Side-chain changes in a nanobody against a small secreted fungal protein

The target is a small secreted protein from Sordariomycetes, or possibly one domain of it: MKFTTSLFALAAATGAVAAPSTPLEAVSMMVATPMWTIESMQRTCDKPDTTCTWNFKINTGSGAATACKYVVKASKNASQANGGPVKCGTFTVTSGWSGQFGPDNGFTTLSVVSNKKQIVYPSYTDKQVSGGKVVKPDQKYAPASLP

The starting nanobody, numbered sequentially like the target, is: QVQLVESGGGLVQPGGSLRLSCAASGFTFATAPAYFKGWFRQAPGQGLEAVAAIFLGGGQTYYADSVKGRFTISRDNSKNTLYLQMNSLRAEDTAVYYCAAKKVSPGSAGDDYDYWGQGTLVTVSS

Backbone model:
């Protein structure tokens, strides 16, 4: 059972006729690449905005989700500060804030990398996480391989 | 090795539409979803303005307030191409538009984009 999402499908749309006996390899195969889910993302910042805590779970689709408490500290404006690295189980988490679309449209991108060199880059707007609300629905990401 | 090539610019009347394309090579959207892609513009005599961005890993999109509701960023993984659909164009949208890409890596938190296209001119004039 193989499912292919490769770029050759693009060109092969015209030649798909050809491969009845291609081994459906086999690779029992076509397991769709598992999406990682970042569950229950919540950011809570203290009143002076000097400490922001990101609580979430990392669900790779195999095994139990890994709980993560990821703390970013700054002398001011921690909600707009870069952070990490921090270990969450076997994962390493970093983050960066961007104001490139103006201060009212800020967002944070995290990197979540496994000990198997797979990585996702969850992104959340300041508005999505304001007031300590839990992000709904949970966000899903296709992992990439690091070199 | 990553290269970005813009196309689709030109002269258009106010209220018109254009679609910009950014063809990428040196990586593929389907196998390297770690890239963050964006459109920037620079009007005559002004600084560089972020217009729109899409994070390929999750498909999240971001827009400047000046273009929300009028512009749409999208991608076609099969063509390895990023798009900017621009509707309801105004004279103030006149600018050189650039496609840019950022490879996000562990420990990186900067906003600096690593790869830039050459730019395509959009002129909105009656």
């Amino acid at each position: 059972m193989k499912f292919t999402t490769s770029l050759f499908a693009l060109a092969a749309a015209t030649g798909a006729v050809a491969a009845p006996s291609t081994p459906l390899e086999a690779v029992s195969m076509m397991v769709a690449t598992p999406m990682w889910t970042i569950e229950s993302m919540q950011r809570t910042c203290d009143k002076p905005d000097t400490t922001c805590t990101w609580n979430f779970k990392i669900n790779t689709g195999s095994g139990a989700a890994t709980a993560c408490k990821y703390v970013v500290k700054a002398s001011k404006n921690a909600s707009q500060a870069n952070g990490g690295p921090v270990k969450c189980g076997t994962f390493t988490v970093t983050s960066g804030w961007s104001g490139q679309f103006g201060p009212d449209n800020g967002f944070t991108t995290l990197s979540v990398v496994s000990n198997k060199k797979q990585i996702v880059y969850p992104s959340y707007t300041d508005k999505q996480v304001s007031g300590g609300k839990v992000v709904k629905p949970d966000q899903k990401y296709a992992p990439a391989s690091l070199p | 090795q990553v290269q970005l090539v813009e196309s689709g610019g030109g002269l258009v009347q106010p209220g018109g539409s254009l679609r910009l394309s950014c063809a990428a090579s040196g990586f593929t959207f389907a196998t390297a979803p770690a890239y963050f892609k964006g459109w920037f513009r620079q009007a005559p005599g002004q600084g560089l303005e972020a217009v729109a961005a899409i994070f390929l890993g999750g498909g999240q999109t971001y827009y400047a307030d000046s273009v929300k509701g009028r512009f749409t960023i999208s991608r076609d993984n099969s063509k390895n191409t990023l798009y900017l659909q621009m509707n309801s164009l105004r004279a103030e949208d006149t600018a050189v538009y650039y496609c840019a890409a950022k490879k996000v890596s562990p420990g990186s938190a900067g906003d600096d984009y690593d790869y830039w296209g050459q730019g395509t001119l959009v002129t909105v004039s009656s």

Every binding outcome here is inferred from computed structures, and nothing was measured.

What does A to L at position 109 do? This CDR3 alanine only grazes target N82, S95 and G96. The mutant ranks higher and becomes the template, the best design so far and the basis for further mutations. Leucine rests against target S95, G96, T109 and Y121, probably filling space that alanine leaves empty. Nearby, binder P106 gains a backbone hydrogen bond to target T94.

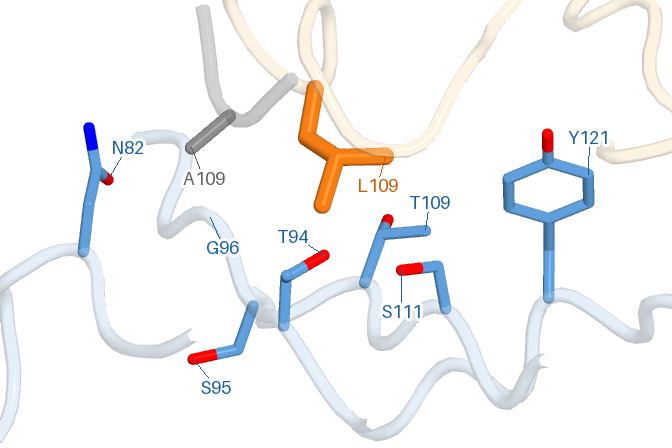
A to L at position 109 near target S95, G96 and Y121, with the old side chain gray, the new one orange and target residues blue. Each close-up shows one of several predicted models, with close polar atoms joined by dashes; the description keeps to bonds found in a majority of the models.

How does Y to S at position 62 fare? This CDR2 tyrosine lies against target F101, F107 and T125 and hydrogen-bonds to S123. The mutant is predicted to bind worse. Serine keeps only the F101 contact, suggesting that a hydroxyl without the ring cannot cover this partly aromatic patch.

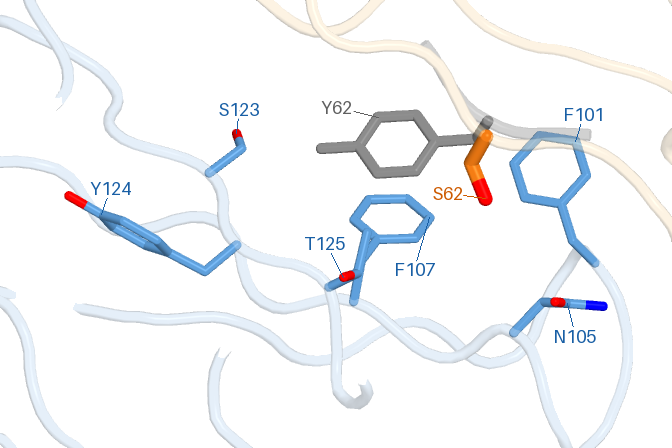
Y to S at position 62, with target F101, F107, S123 and T125.

What about P to L at position 106 together with Y to L at position 113? Besides its bond to target T94, the proline touches target S111 and I119, while the CDR3 tyrosine contacts and hydrogen-bonds to target Q100. The pair ranks far lower. The prediction cannot place the binder reliably, so there are no contacts to interpret.

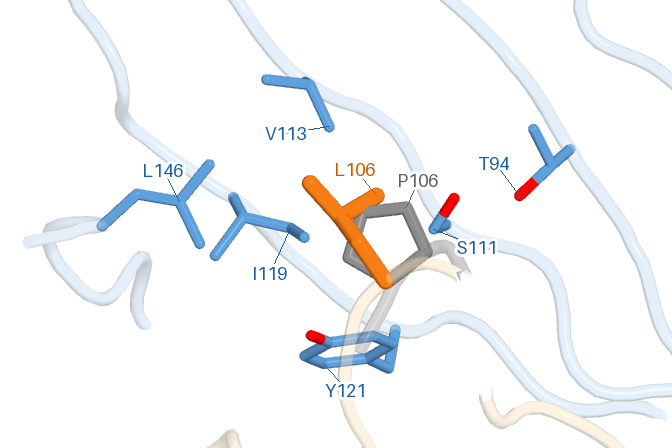
P to L at position 106 from the double mutant, with target T94, S111 and I119.

What happens with P to L at position 106 alone? Again the proline starts against target T94, S111 and I119. Predicted binding is far worse. The binder shifts, and leucine meets target V113 and L146 instead. Proline's ring restricts the backbone, so it may hold CDR3 in a shape that suits this surface.

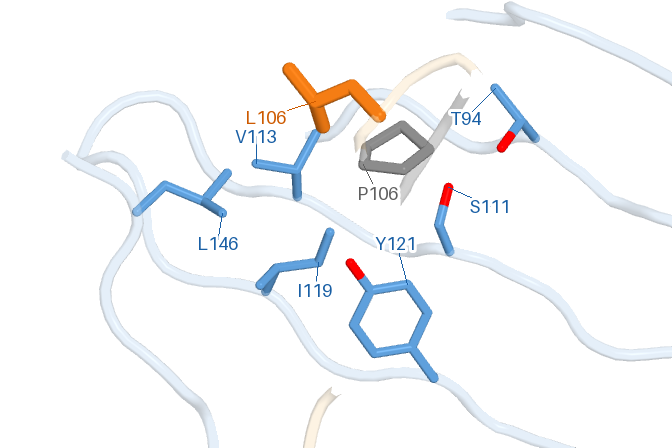
P to L at position 106, with target T94, V113, I119 and L146.

And P to Y at position 106? An aromatic side chain now replaces the proline beside target T94, S111 and I119. This mutant ranks lower than the template. In a shifted pose, tyrosine touches target V113 and I119, and its backbone bonds to Y121. These contacts may partly make up for the missing proline.

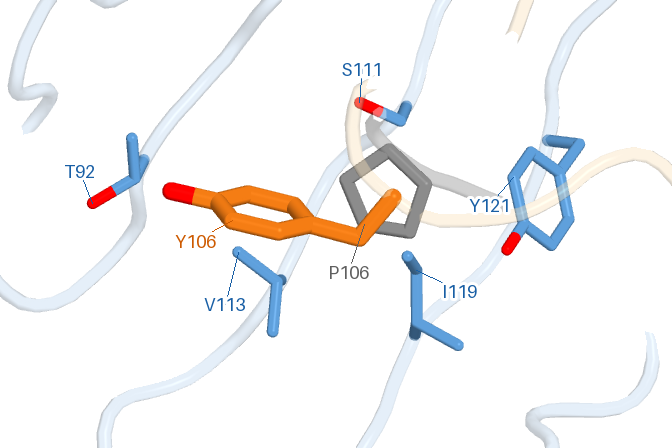
P to Y at position 106 near target V113, I119 and Y121, with the old binder overlaid on the new pose.

What comes of Y to W at position 62 plus P to W at position 106? The tyrosine covers target F101, F107 and T125, and the proline meets target T94, S111 and I119. The result ranks far lower, and no dependable binding arrangement emerges. The earlier mutants cast suspicion on the loss of proline, but neither tryptophan is tested alone.

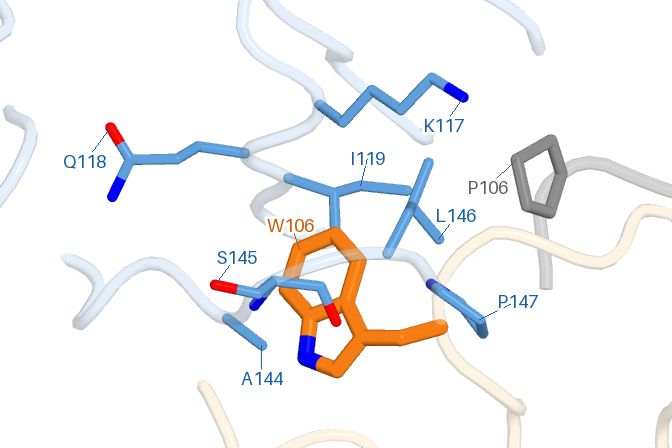
P to W at position 106 near target I119 and L146, with the mutant overlaid on the template's pose.

How does Y to N at position 113 compare? The tyrosine leans on target Q100 and hydrogen-bonds to it. The mutant is predicted to bind far worse. Asparagine hardly reaches Q100, and the binder moves, separating its A50, F55 and Y62 from target Q100, Y121 and F107, respectively. The large ring may help set the angle of the whole interface.

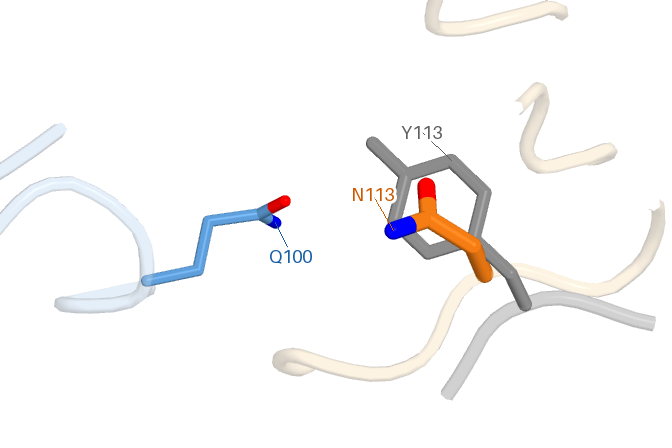
Y to N at position 113, with target Q100.

What if L to I at position 109 accompanies Y to W at position 113? The leucine touches target S95, G96, T109 and Y121, and the tyrosine engages target Q100. This combination ranks far lower. Tryptophan preserves both interactions with Q100, but the pose changes and isoleucine finds no consistent partner. Its branching near the backbone may fit poorly, although either mutation could be responsible.

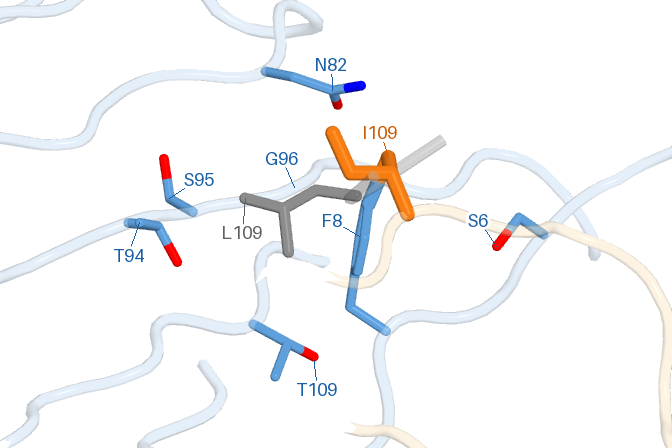
L to I at position 109, with target S95, G96 and T109.

What does P to K at position 106 bring? It puts a flexible, charged side chain where proline meets target T94, S111 and I119. Predicted binding is much worse. Lysine only brushes target P85 and T94, and as the binder shifts, its L109 leaves target Y121. Lost rigidity is again a plausible cause, perhaps compounded by charge near a hydrophobic patch.

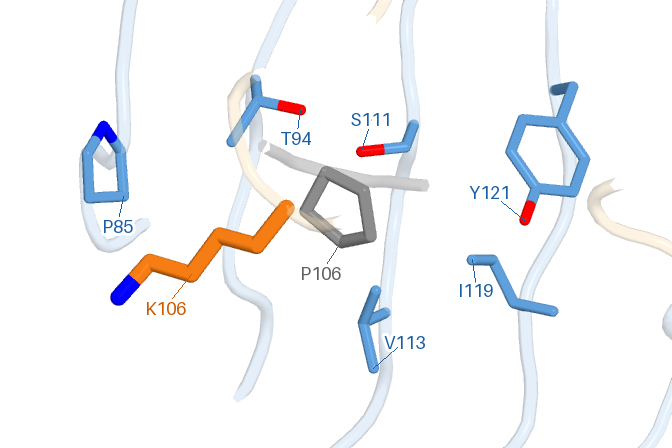
P to K at position 106, with target P85, T94 and I119.

How do A to D at position 34 and V to L at position 104 work together? Both old residues, in CDR1 and CDR3 respectively, touch target Y121, and the valine's backbone hydrogen-bonds to it. The mutant ranks higher, so both mutations enter the template. The Y121 interactions persist, and aspartate also reaches target A144. Binder P33 and G57 now engage target A142, while binder Q60 bonds to target Y141. Broader contact near the target's C-terminus may explain the gain, which cannot be assigned to either mutation alone.

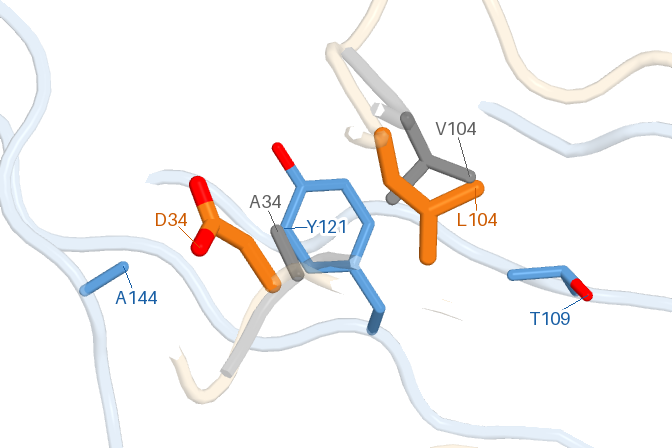
A to D at position 34 and V to L at position 104, with target T109, Y121 and A144.

What follows from F to R at position 36? This CDR1 phenylalanine sits against target F107. The mutant is predicted to bind better and becomes the template. Arginine itself only skims target F107 and T109, but binder F55 now contacts F107, and binder Q60 and Y62 gain hydrogen bonds to target S123. Neighbors settling into place may be the benefit, even though binder D111 and Y113 lose their hydrogen bonds to target Q100.

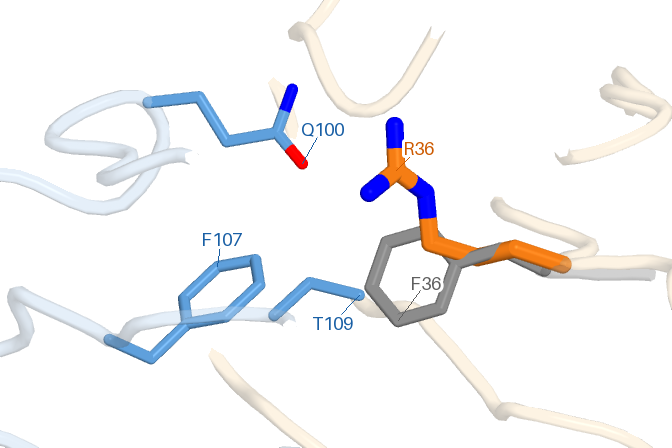
F to R at position 36, with target Q100, F107 and T109.

What about P to Y at position 106 with L to F at position 109? In this template, proline engages target T94 and I119, and leucine touches target S95, G96, T109, S111 and Y121. The pair ranks lower. Tyrosine meets target T92, V113 and I119, while phenylalanine adds target T94 and L110 but loses Y121. Since the tyrosine alone lowered an earlier template's rank, phenylalanine need not be at fault.

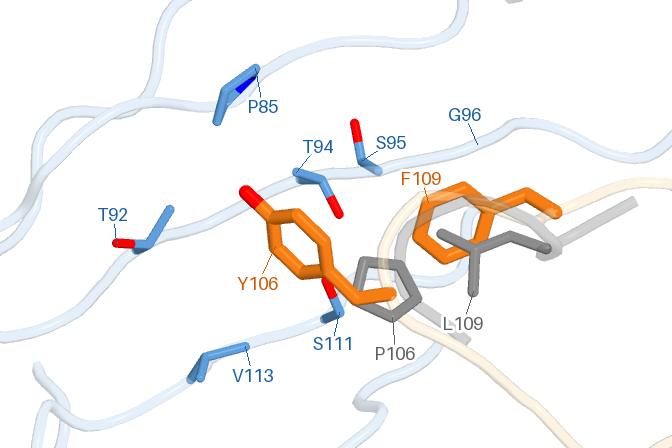
P to Y at position 106 and L to F at position 109 near target T92, T94 and V113, with the old binder overlaid on the new pose.

Where does P to L at position 33 land? This CDR1 proline lies along target A142, P143 and A144. The rank is about the same, and the template stays. Leucine touches only A142, but gains elsewhere, including a bond from binder D111 to target Q100, may compensate.

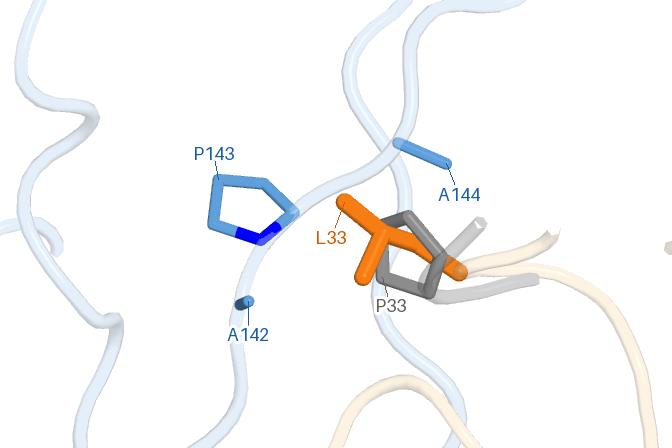
P to L at position 33, with target A142, P143 and A144.

What does D to S at position 111 change? This CDR3 aspartate hydrogen-bonds to target S98 and rests on Q100. Predicted binding is essentially unchanged, so the template keeps aspartate. Serine also bonds to S98, which suggests that a small polar group is enough and the charge is dispensable.

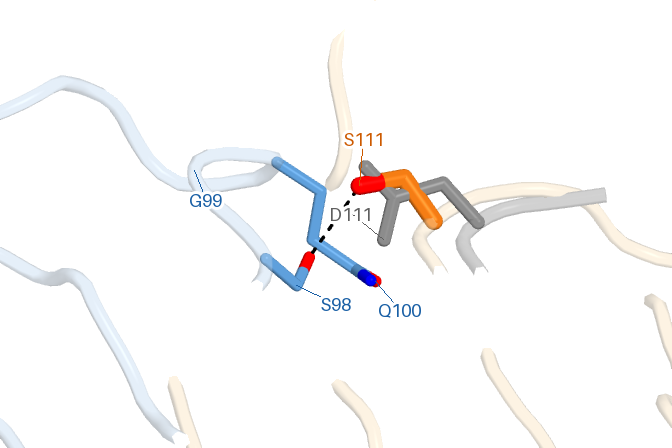
D to S at position 111, with target S98, G99 and Q100.

How does G to H at position 57 turn out? This CDR2 glycine shares a backbone-to-backbone hydrogen bond with target A142. The mutant ranks lower. Histidine touches target V120, Y121 and Y141 and bonds to the A142 backbone, but binder P33, Q60 and Y62 each lose an interaction. Making room for a side chain seems to cost more than it adds.

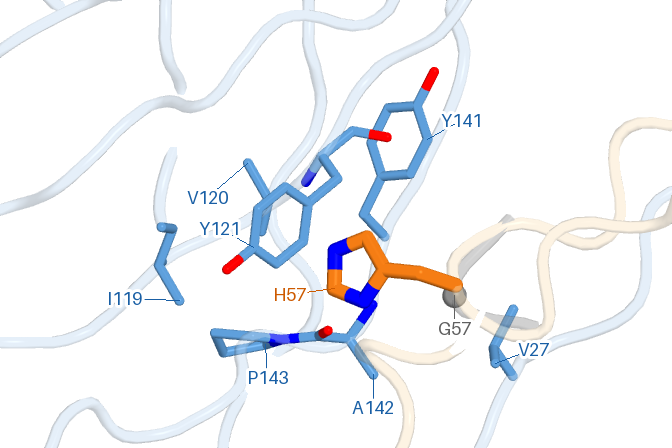
G to H at position 57 near target V120, Y121, Y141 and A142, with the old binder overlaid on the new pose.

And D to Y at position 111? The aspartate's partners are still target S98 and Q100. This mutant is predicted to bind far worse. Tyrosine makes only glancing contact with target W97, S98 and Q100, and binder Q60 loses its bond to target S123. The ring is probably too bulky to make the S98 bond that aspartate and serine both form.

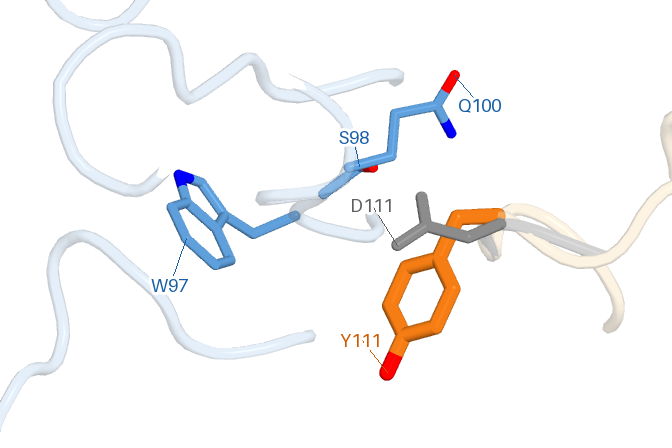
D to Y at position 111 near target W97, S98 and Q100, with the old binder overlaid on the new pose.

The best design of the series ranks far higher than the start, and its interface is predicted with confidence. It carries A to D at position 34, F to R at position 36, V to L at position 104 and A to L at position 109.

Its sequence is: QVQLVESGGGLVQPGGSLRLSCAASGFTFATAPDYRKGWFRQAPGQGLEAVAAIFLGGGQTYYADSVKGRFTISRDNSKNTLYLQMNSLRAEDTAVYYCAAKKLSPGSLGDDYDYWGQGTLVTVSS

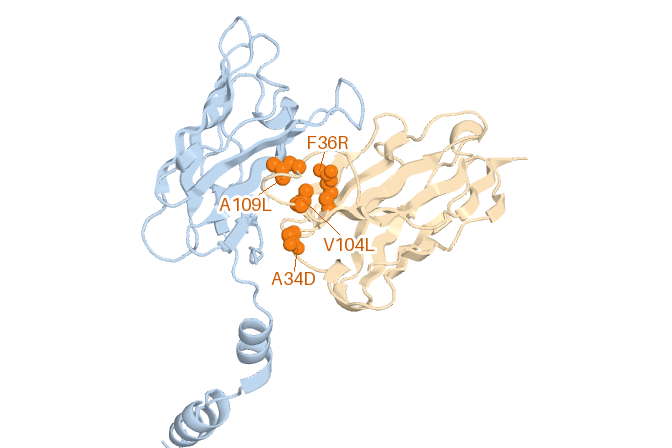
The final complex, with the target pale blue, the binder pale orange and side chains that differ from the start as orange spheres.

Against this target, the predictions favor a CDR3 with proline at 106 beside target T94 and I119, and leucine at 109 across the strands bearing target G96 and T109. They also favor a small hydrogen-bonding residue at binder position 111, facing target S98. Tyrosine at 113 is worth keeping, although its direct contact with the target varies. In CDR2, the preference is for tyrosine at 62 over target F101 and F107, and glycine at 57 against target A142.

Binder position 36 ranks higher with arginine than phenylalanine, while aspartate at 34 and leucine at 104, both on target Y121, are supported only as a pair. Position 33 tolerates leucine. The predictions argue against replacing the binder's P106, shrinking its tyrosines at 62 or 113, or putting bulky rings at its positions 57 or 111.